The target is a right-handed beta helix domain-containing protein from Bacteroidota, possibly a single domain of it.

Target sequence: MIPTIHMIPFKHILFGAVVATAAPALAQQPRIVVQHAGSVQVFSDLGEAITAAQNNAELYLSGGSFVLPGGLALSKTLHFIGAGVHTDSTAASGPTILSTGTSANFRLNSSASGSSFSYITFNVPGNGICFGLGTSELDQTVESVEFHRCVFWQTVSLGVVAPCGSTSSFTECIFHSTLYGCNATTQVTRCIFDYQAGTGAEISAFQGGGLTMLNCVCLGTRIGDSGASVVMNSVFTRTSAPFWQSSGMTMTNNLLVSPDLTSNMGSFTESGNILGVPEGTIFMGESDTDYQFSDNLHLQSTCPGVGAGTDGTDMGIYGTDSPYKDGAMPHTPYFRKVNIAPGTDANGSLPVSVRVAAQPN

Starting minibinder, 86 residues: MSEEGKVIDVNFTLKVNSPGSTVEEVLFDFDPDVKPPPLKPGTNLVHRLTLRQKDKDGKTLSNSRLFLIRDGELYAAGRKDSVKDD

The predicted pose of the binder on its target:
Amino acid sequence: MIPTIHMIPFKHILFGAVVATAAPALAQQPRIVVQHAGSVQVFSDLGEAITAAQNNAELYLSGGSFVLPGGLALSKTLHFIGAGVHTDSTAASGPTILSTGTSANFRLNSSASGSSFSYITFNVPGNGICFGLGTSELDQTVESVEFHRCVFWQTVSLGVVAPCGSTSSFTECIFHSTLYGCNATTQVTRCIFDYQAGTGAEISAFQGGGLTMLNCVCLGTRIGDSGASVVMNSVFTRTSAPFWQSSGMTMTNNLLVSPDLTSNMGSFTESGNILGVPEGTIFMGESDTDYQFSDNLHLQSTCPGVGAGTDGTDMGIYGTDSPYKDGAMPHTPYFRKVNIAPGTDANGSLPVSVRVAAQPN
Amino acid sequence: MSEEGKVIDVNFTLKVNSPGSTVEEVLFDFDPDVKPPPLKPGTNLVHRLTLRQKDKDGKTLSNSRLFLIRDGELYAAGRKDSVKDD
Repeated sequence: MIPTIHMIPFKHILFGAVVATAAPALAQQPRIVVQHAGSVQVFSDLGEAITAAQNNAELYLSGGSFVLPGGLALSKTLHFIGAGVHTDSTAASGPTILSTGTSANFRLNSSASGSSFSYITFNVPGNGICFGLGTSELDQTVESVEFHRCVFWQTVSLGVVAPCGSTSSFTECIFHSTLYGCNATTQVTRCIFDYQAGTGAEISAFQGGGLTMLNCVCLGTRIGDSGASVVMNSVFTRTSAPFWQSSGMTMTNNLLVSPDLTSNMGSFTESGNILGVPEGTIFMGESDTDYQFSDNLHLQSTCPGVGAGTDGTDMGIYGTDSPYKDGAMPHTPYFRKVNIAPGTDANGSLPVSVRVAAQPN
Repeated sequence: MSEEGKVIDVNFTLKVNSPGSTVEEVLFDFDPDVKPPPLKPGTNLVHRLTLRQKDKDGKTLSNSRLFLIRDGELYAAGRKDSVKDD
């Protein structure tokens, strides 16, 4: 039994009473709740919140955009928890978006090891997210960083100059640009990759074979220069070989549009791959281009990838015993809609209306 | 197929108490005969709403969201989920 606490009634919303042709002023201003060891502090500036936070603090971010100062390097172990990435599932708050407001990247140094990020869209238009300080030093090794149900609009670089040796995991994330390995050890599980650069590889540079890819969907994306990496139970729609220049790679139970598994590879291990599948026969509803939340990436019932994963589940993101939930929703019960009155009525009562969803049995 | 199970619309009224130093939490169970626990006084106008469900293996799935109230505005903050054995 978890006890609950009533709160002081809301003041009237400064923007909630405005009726105009302008966009609703009811959009929330960004707020960050920093929680550590029973303490709670509230900020509106993300840089100030990070500065105040102790190691292992949880930073709960509201919907809205949070701007980091350019050149900020995260140098603490912090746990960033956003409001979600899908606008429909964040109607009460909007999605959480992190940006720099300039062309600077968002950096993590070795003191940020163990940090996590959940339910956040990263829109860092300069140079994206970068592990390390931008030089090839061992003190740039960033370990045990986790990303859960995040969206990346720009490059994710797991280091700048190899060998960096970082370690990380990405679960149920969406990549709209490149993932650069810099010899990292990294697991990607039930992720979507939709970038097609036209040259090179969009997932690359795991030269020590440190990439493990499980149950992903790669829309035109190619993996290259990644050595003895492991790719299993994933779907690739690139029309030519999606595995490139990665000697020693193990490729097991993948579904490919391409009639060719590999290009320019020496030795490799493969089994159970299904090649030459016409793209139009794979997904229930891929609308026209790169991934959008309105796409339906469930396999058509006649797709040879149905039940064809190594565990007997579907290839792609809806396989495993914990399939992807559309909109990057959690595998726990969740709020679909929340409406809490902005203040109490005259009797000190605060009306709340929620729509909640259980997980299927 | 939807990745959602049972969907429930719930309406209730919080009785707001004096400020405290703790985060207010409301627990929902997907057993319709289970009432949420009483609310405790809080401060900083932070509400924690927690959903709870047992899965087919008897594990407790939970998801908490913080809802911050500041200057008459409601902010729905991040989602924290967990899976625990009973």

Structures and binding outcomes alike are computed predictions, not measurements.

Binder strand 1 starts out paired, backbone to backbone, with the target segment from Leu350 to Ala358. On strand 3, binder Leu49 and Leu51 cover a hydrophobic patch around target Phe335. Farther along, binder Leu66 and Ala77 rest against target Tyr60, while binder Lys80 and Asp81 form salt bridges with target Glu58 and Arg149. This design is the first baseline.

## Trial 1: T13R, L14F, K15R, I69K

Binder Thr13 touches target Ser349, Leu14 lies against target Leu350 and Val352, and Lys15 hydrogen-bonds to the backbone of target Asn347. Binder Ile69 has no steady contact.

Predicted binding by the variant trails that of the baseline. No reliable pose emerges, so contacts cannot explain the loss or assign it to one mutation.

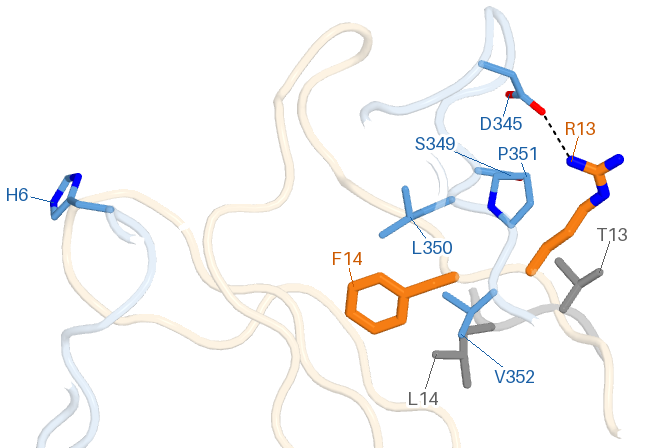
L14F and T13R near target Ser349, Leu350 and Val352, with old side chains gray, new ones orange and target residues blue. These views use one predicted model apiece and draw its polar contacts as dashes; some don't hold up in repeat predictions, and the text doesn't count them.

## Trial 2: V46N, I69Y

Binder Val46 and Ile69, on strands 3 and 4, make no consistent contact with the target.

The modelled interface is likely worse than the baseline's, and the pose is uncertain. Both mutations remove beta-branched residues, which suit strands, so the cost may lie in the binder's own fold.

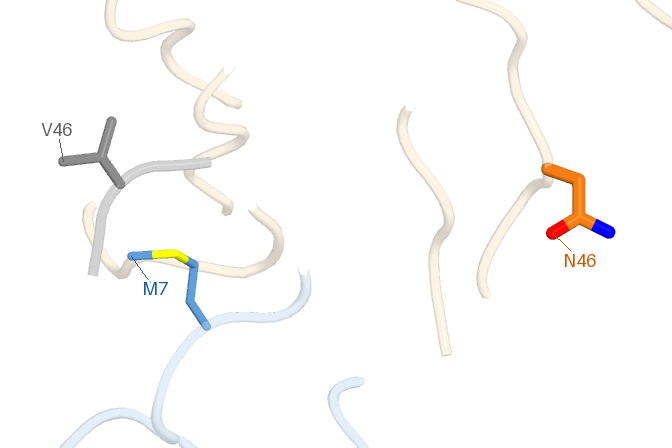
V46N near target Met7, with the variant laid onto the baseline pose.

## Trial 3: L51V, R79P

Binder Leu51 sits against target Pro333, Tyr334, Phe335 and Val356. In a binder loop, Arg79 hydrogen-bonds to the backbones of target Gly82, Ala83 and Ser89 and leans on Tyr119.

With both mutations, predicted binding comes out stronger, and the variant becomes the baseline. The pose shifts. Val51 keeps all those partners except target Tyr334, while Pro79 gives up the hydrogen bonds and rests on target Ala83 and Tyr119. Proline may stiffen the loop and valine may steady the strand, but their effects cannot be separated.

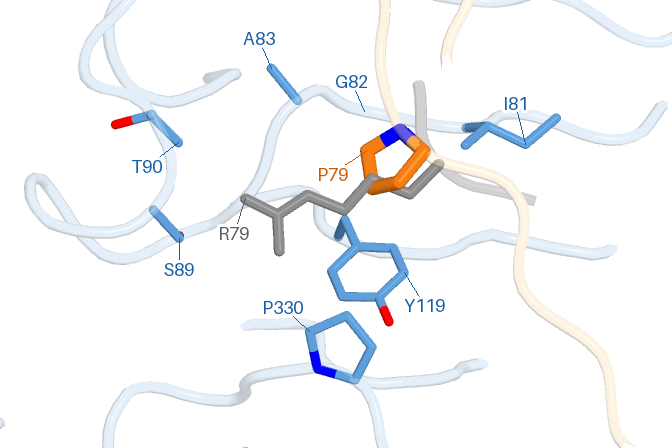
R79P beside target Gly82, Ala83, Ser89 and Tyr119.

## Trial 4: I8D, R48M

Binder Ile8 pairs its backbone with target Val356, and binder Arg48 hydrogen-bonds to target Gln35.

The mutations are predicted to weaken binding, and no dependable pose results. Aspartate is a poor strand former and methionine cannot replace arginine's hydrogen bond, so either could be responsible.

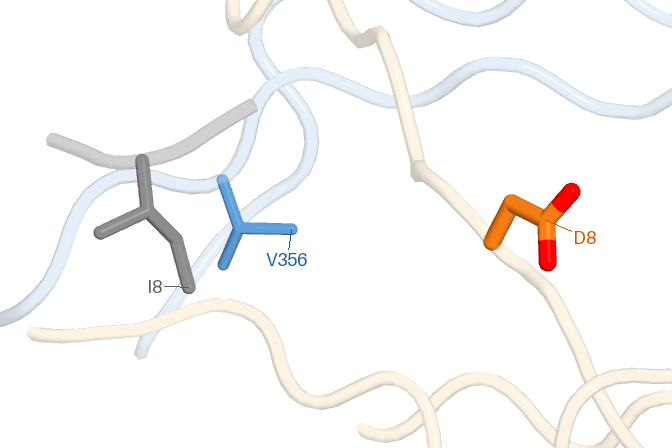
I8D beside target Val356, with the variant laid onto the baseline pose.

## Trial 5: K15S, V23T, V26E, A77L

All four positions lie in binder loops. Lys15 grazes target residues 347 to 349, Val23 brushes target Gln35 and Val40, Val26 has no steady partner, and Ala77 touches target Tyr60.

The variant's modelled bond with the target is stronger, and all four mutations carry forward. In a shifted pose, Leu77 spreads across target Val33, Tyr60, Leu61 and Ser62. Glu26 pairs its backbone with target Ala358, originally a partner of strand 1. Ser15 and Thr23 make only glancing contacts. Fuller hydrophobic packing and the new pairing are plausible contributors, though neither is tested alone.

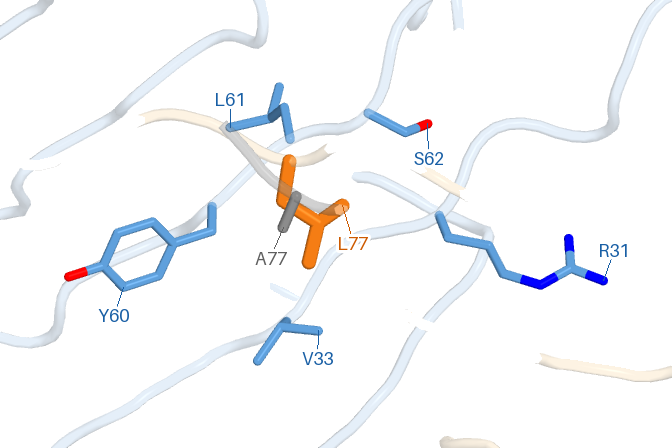
A77L among target Val33, Tyr60, Leu61 and Ser62.

## Trial 6: F28N

Binder Phe28, on strand 2, now pairs its backbone with target Val356 and lies against Ala358.

Predicted binding by F28N falls short of the baseline. The pose moves, and Asn28 holds no steady contact. Although the pairing uses backbone atoms, the phenyl ring may help keep the strand in position.

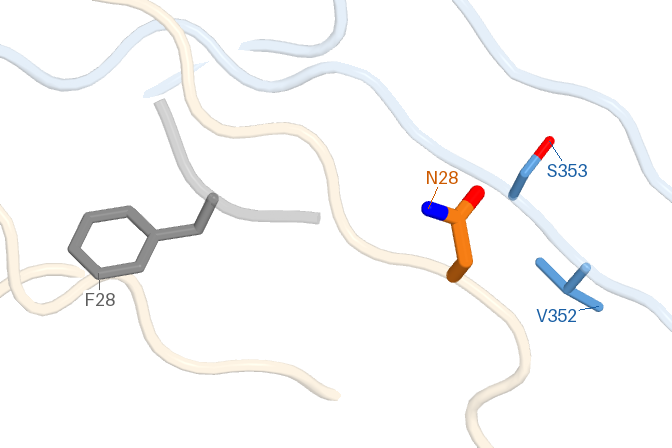
F28N near target Val352 and Ser353, with the old binder laid onto the new pose.

## Trial 7: T22S, P32T

Binder Thr22 skims target Pro360 and Asn361 from a loop. On strand 2, Pro32 rests on target Val352.

The computed interface is likely better, making this the new baseline. Ser22 stays peripheral, while Thr32 keeps the packing and adds a backbone hydrogen bond with target Val352. Binder Asp33 also gains contact with target Ser349. Threonine supplies the backbone NH that proline lacks, so longer strand pairing is a reasonable explanation, though T22S may contribute.

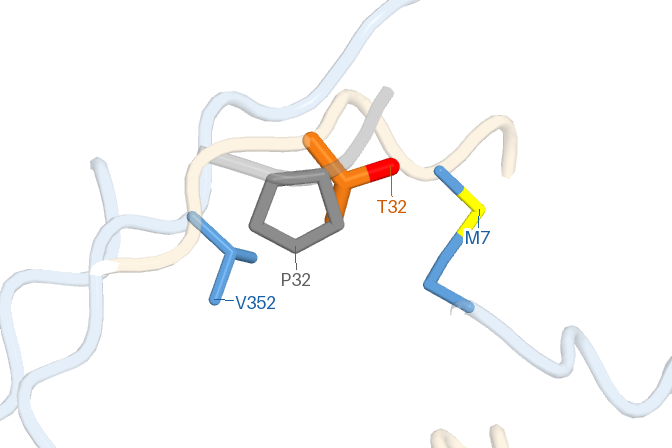
P32T beside target Val352 and Met7.

## Trial 8: L61G

Binder Leu61, on strand 4, lies against target Thr332 and Pro333.

With L61G, predicted binding comes out weaker than the baseline's. Gly61 only grazes target Pro333, and binder Lys56 loses its hold on target Asn361. Glycine probably costs packing and may also loosen the strand.

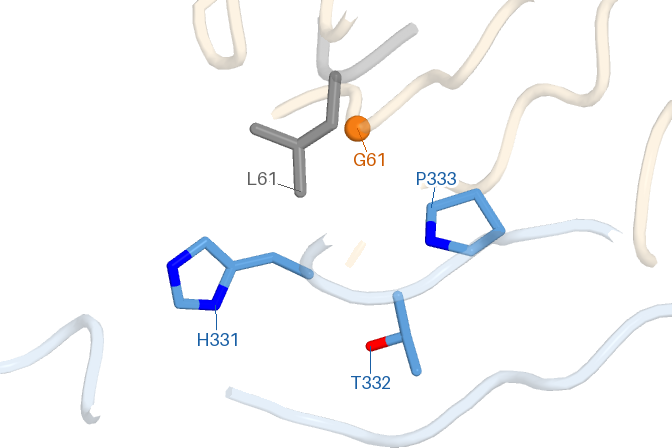
L61G beside target His331, Thr332 and Pro333.

## Trial 9: I8T, L27R, R48N, L49D

Binder Ile8 no longer has a steady contact. Leu27 lies across target Arg336, Arg355 and Ala357, Arg48 hydrogen-bonds to target Gln35, and Leu49 covers target Phe335 and Val338.

The set is predicted to weaken binding greatly, and the pose is unresolved. Arg27 would bring positive charge toward two target arginines, and Asp49 would put a carboxylate on a hydrophobic patch. Both are plausible liabilities, but neither is isolated.

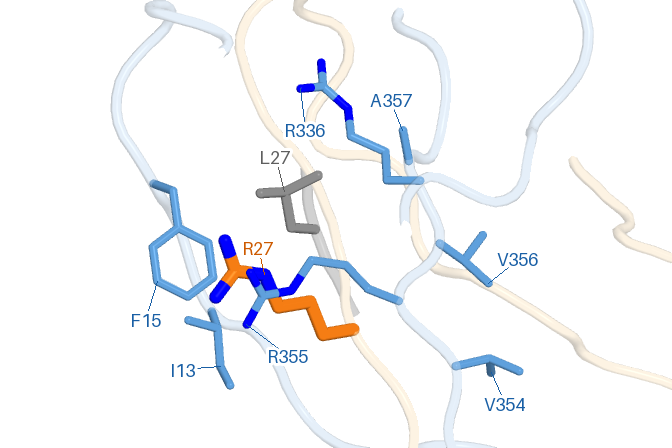
L27R near target Arg336, Arg355 and Ala357, with the variant laid onto the baseline pose.

## Trial 10: I8F, L61G

Binder Ile8 has no regular target partner, while Leu61 contacts target Thr332 and Pro333.

The modelled bond with the target is far weaker than in the baseline. Phe8 gains no contact, Gly61 again just brushes target Pro333, and binder Glu25 loses target Lys325 and Tyr334. Because L61G alone costs less, I8F appears to add harm, perhaps by disturbing the binder's fold.

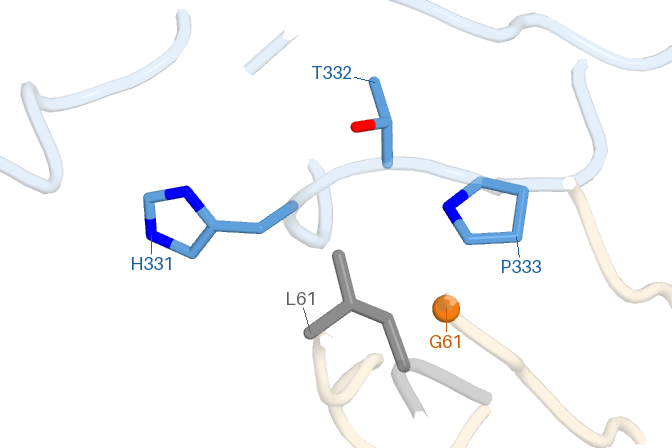
L61G in the double mutant, near target His331, Thr332 and Pro333.

## Trial 11: F28W

This mutation enlarges binder Phe28, which pairs with target Val356 and touches Ala358.

Predicted binding by F28W trails the baseline. The pose shifts and Trp28 has no stable contact. Binder Arg65 picks up target Ser89 and Thr90, but Glu25 loses target Lys325 and Tyr334. Since asparagine also fares worse here, the position seems to favor phenylalanine's particular size and shape.

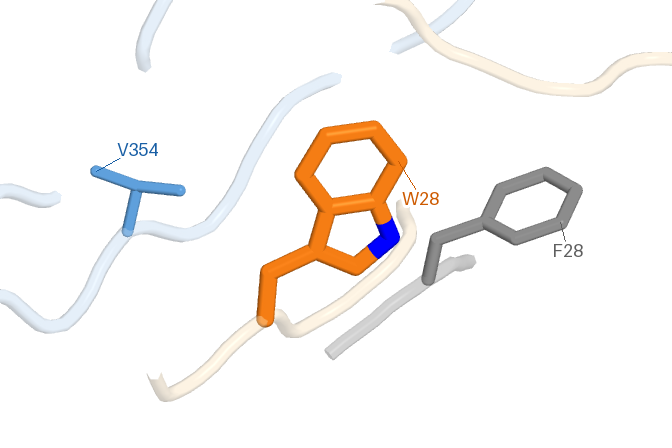
F28W near target Val354, with the old binder laid onto the new pose.

## Trial 12: N63Q

Binder Asn63, on strand 4, hydrogen-bonds to the backbone of target Pro333 and touches Tyr334.

The modelled interface is likely better, and N63Q joins the baseline. Gln63 keeps the packing but drops the hydrogen bond. Elsewhere, binder Leu74, Ala76 and Asp81 gain interactions with target Val338, Ser93 and Thr332, respectively, while other contacts lapse, including binder Leu61 on target Pro333. Local contacts do not explain the gain, which may reflect adjustments across the interface.

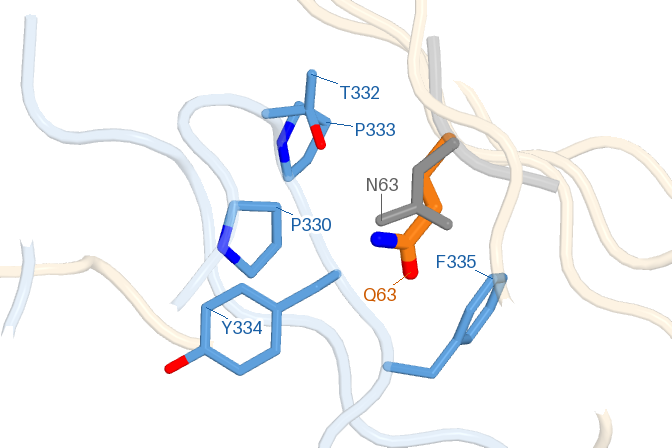
N63Q beside target Thr332, Pro333 and Tyr334.

## Trial 13: P19L, Q63T

In a binder loop, Pro19 lightly touches target Asn361. Binder Gln63 rests on target Tyr334.

With this pair, predicted binding comes out weaker. Leu19 has no steady contact, while Thr63 hydrogen-bonds to target Thr332 and the Pro333 backbone. Binder Asp81 loses its own bond to Thr332. The new bonds may not repay the lost contacts, or removing proline may loosen the loop.

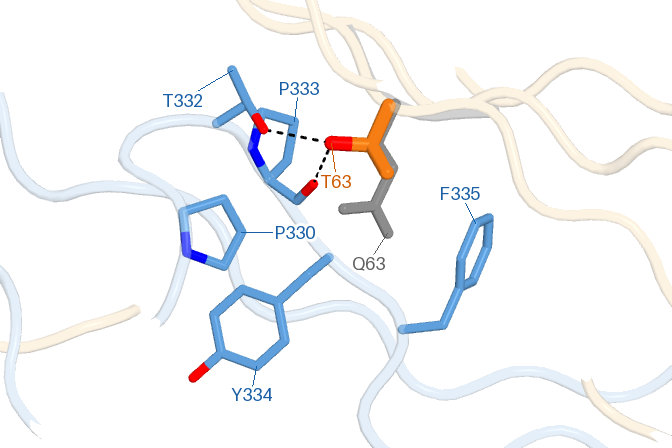
Q63T beside target Thr332, Pro333 and Tyr334.

## Trial 14: E25Y, V51I

From a loop, binder Glu25 forms salt bridges with target Lys325 and Arg336 and hydrogen-bonds to Tyr334. Binder Val51 sits on target Pro333, Phe335 and Val356.

The mutations sharply weaken predicted binding. In a shifted pose, Tyr25 pairs its backbone with target Val356, and binder Glu26 loses its pairing with target Ala358. Ile51 keeps valine's partners, so the lost salt bridges are the likelier cause, though this is not isolated.

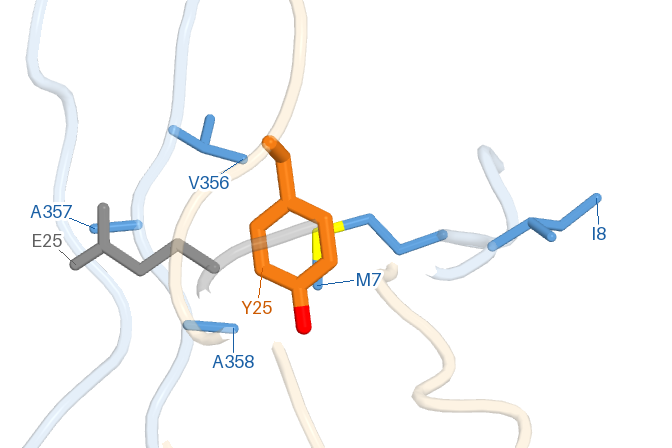
E25Y near target Val356, Ala357 and Ala358, with the old binder laid onto the new pose.

## Trial 15: E4F, L27D, V51I, Q63L

Binder Glu4 grazes target Val40 and Gln41, and Leu27 contacts target Arg336 and Ala357. Val51 covers the patch around target Phe335, and Gln63 touches target Tyr334.

The variant's computed bond with the target is weaker than the baseline's. Phe4 meets target Phe43, Asp27 forms a salt bridge with target Arg355, and Ile51 and Leu63 both broaden their packing. However, binder Met1 and Ser2 lose target Glu48 and Gln41. Those losses may outweigh the gains, but the contacts do not settle it.

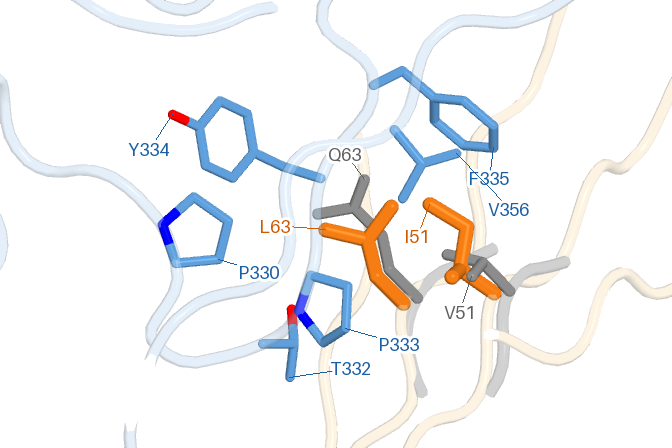
V51I and Q63L among target Pro330, Pro333, Tyr334, Phe335 and Val356.

## Final design

The best design is the baseline from trial 12, carrying K15S, T22S, V23T, V26E, P32T, L51V, N63Q, A77L and R79P. Its predicted binding is far better than the starting design's, and its interface is modelled with confidence.

Final sequence: MSEEGKVIDVNFTLSVNSPGSSTEEELFDFDTDVKPPPLKPGTNLVHRLTVRQKDKDGKTLSQSRLFLIRDGELYALGPKDSVKDD

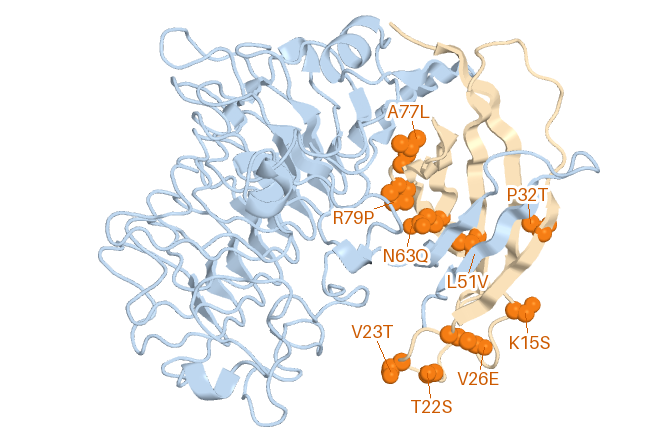
The final complex, with the target pale blue, the binder pale orange and side chains that differ from the start as orange spheres.

## What this target wants

The predictions favor backbone pairing along target Leu350 to Ala358, supplied here by binder positions 26, 28, 30, 32 and 34. Phenylalanine is preferred at 28, and a residue with a backbone NH appears to suit 32.

They also favor hydrophobic side chains at binder 49 and 51 over target Phe335, with Leu77 against target Tyr60 and Pro79 against target Tyr119. An acidic residue at binder 25 complements target Lys325 and Arg336. These preferences come from combined mutations, whereas glutamine over asparagine at 63 and leucine over glycine at 61 are each tested alone.

The predictions argue against charge at binder 49, a basic residue at 27 facing the target's arginines, and replacing binder Ile8 even when it makes no steady contact. Extra local hydrogen bonds or packing do not by themselves ensure better predicted binding.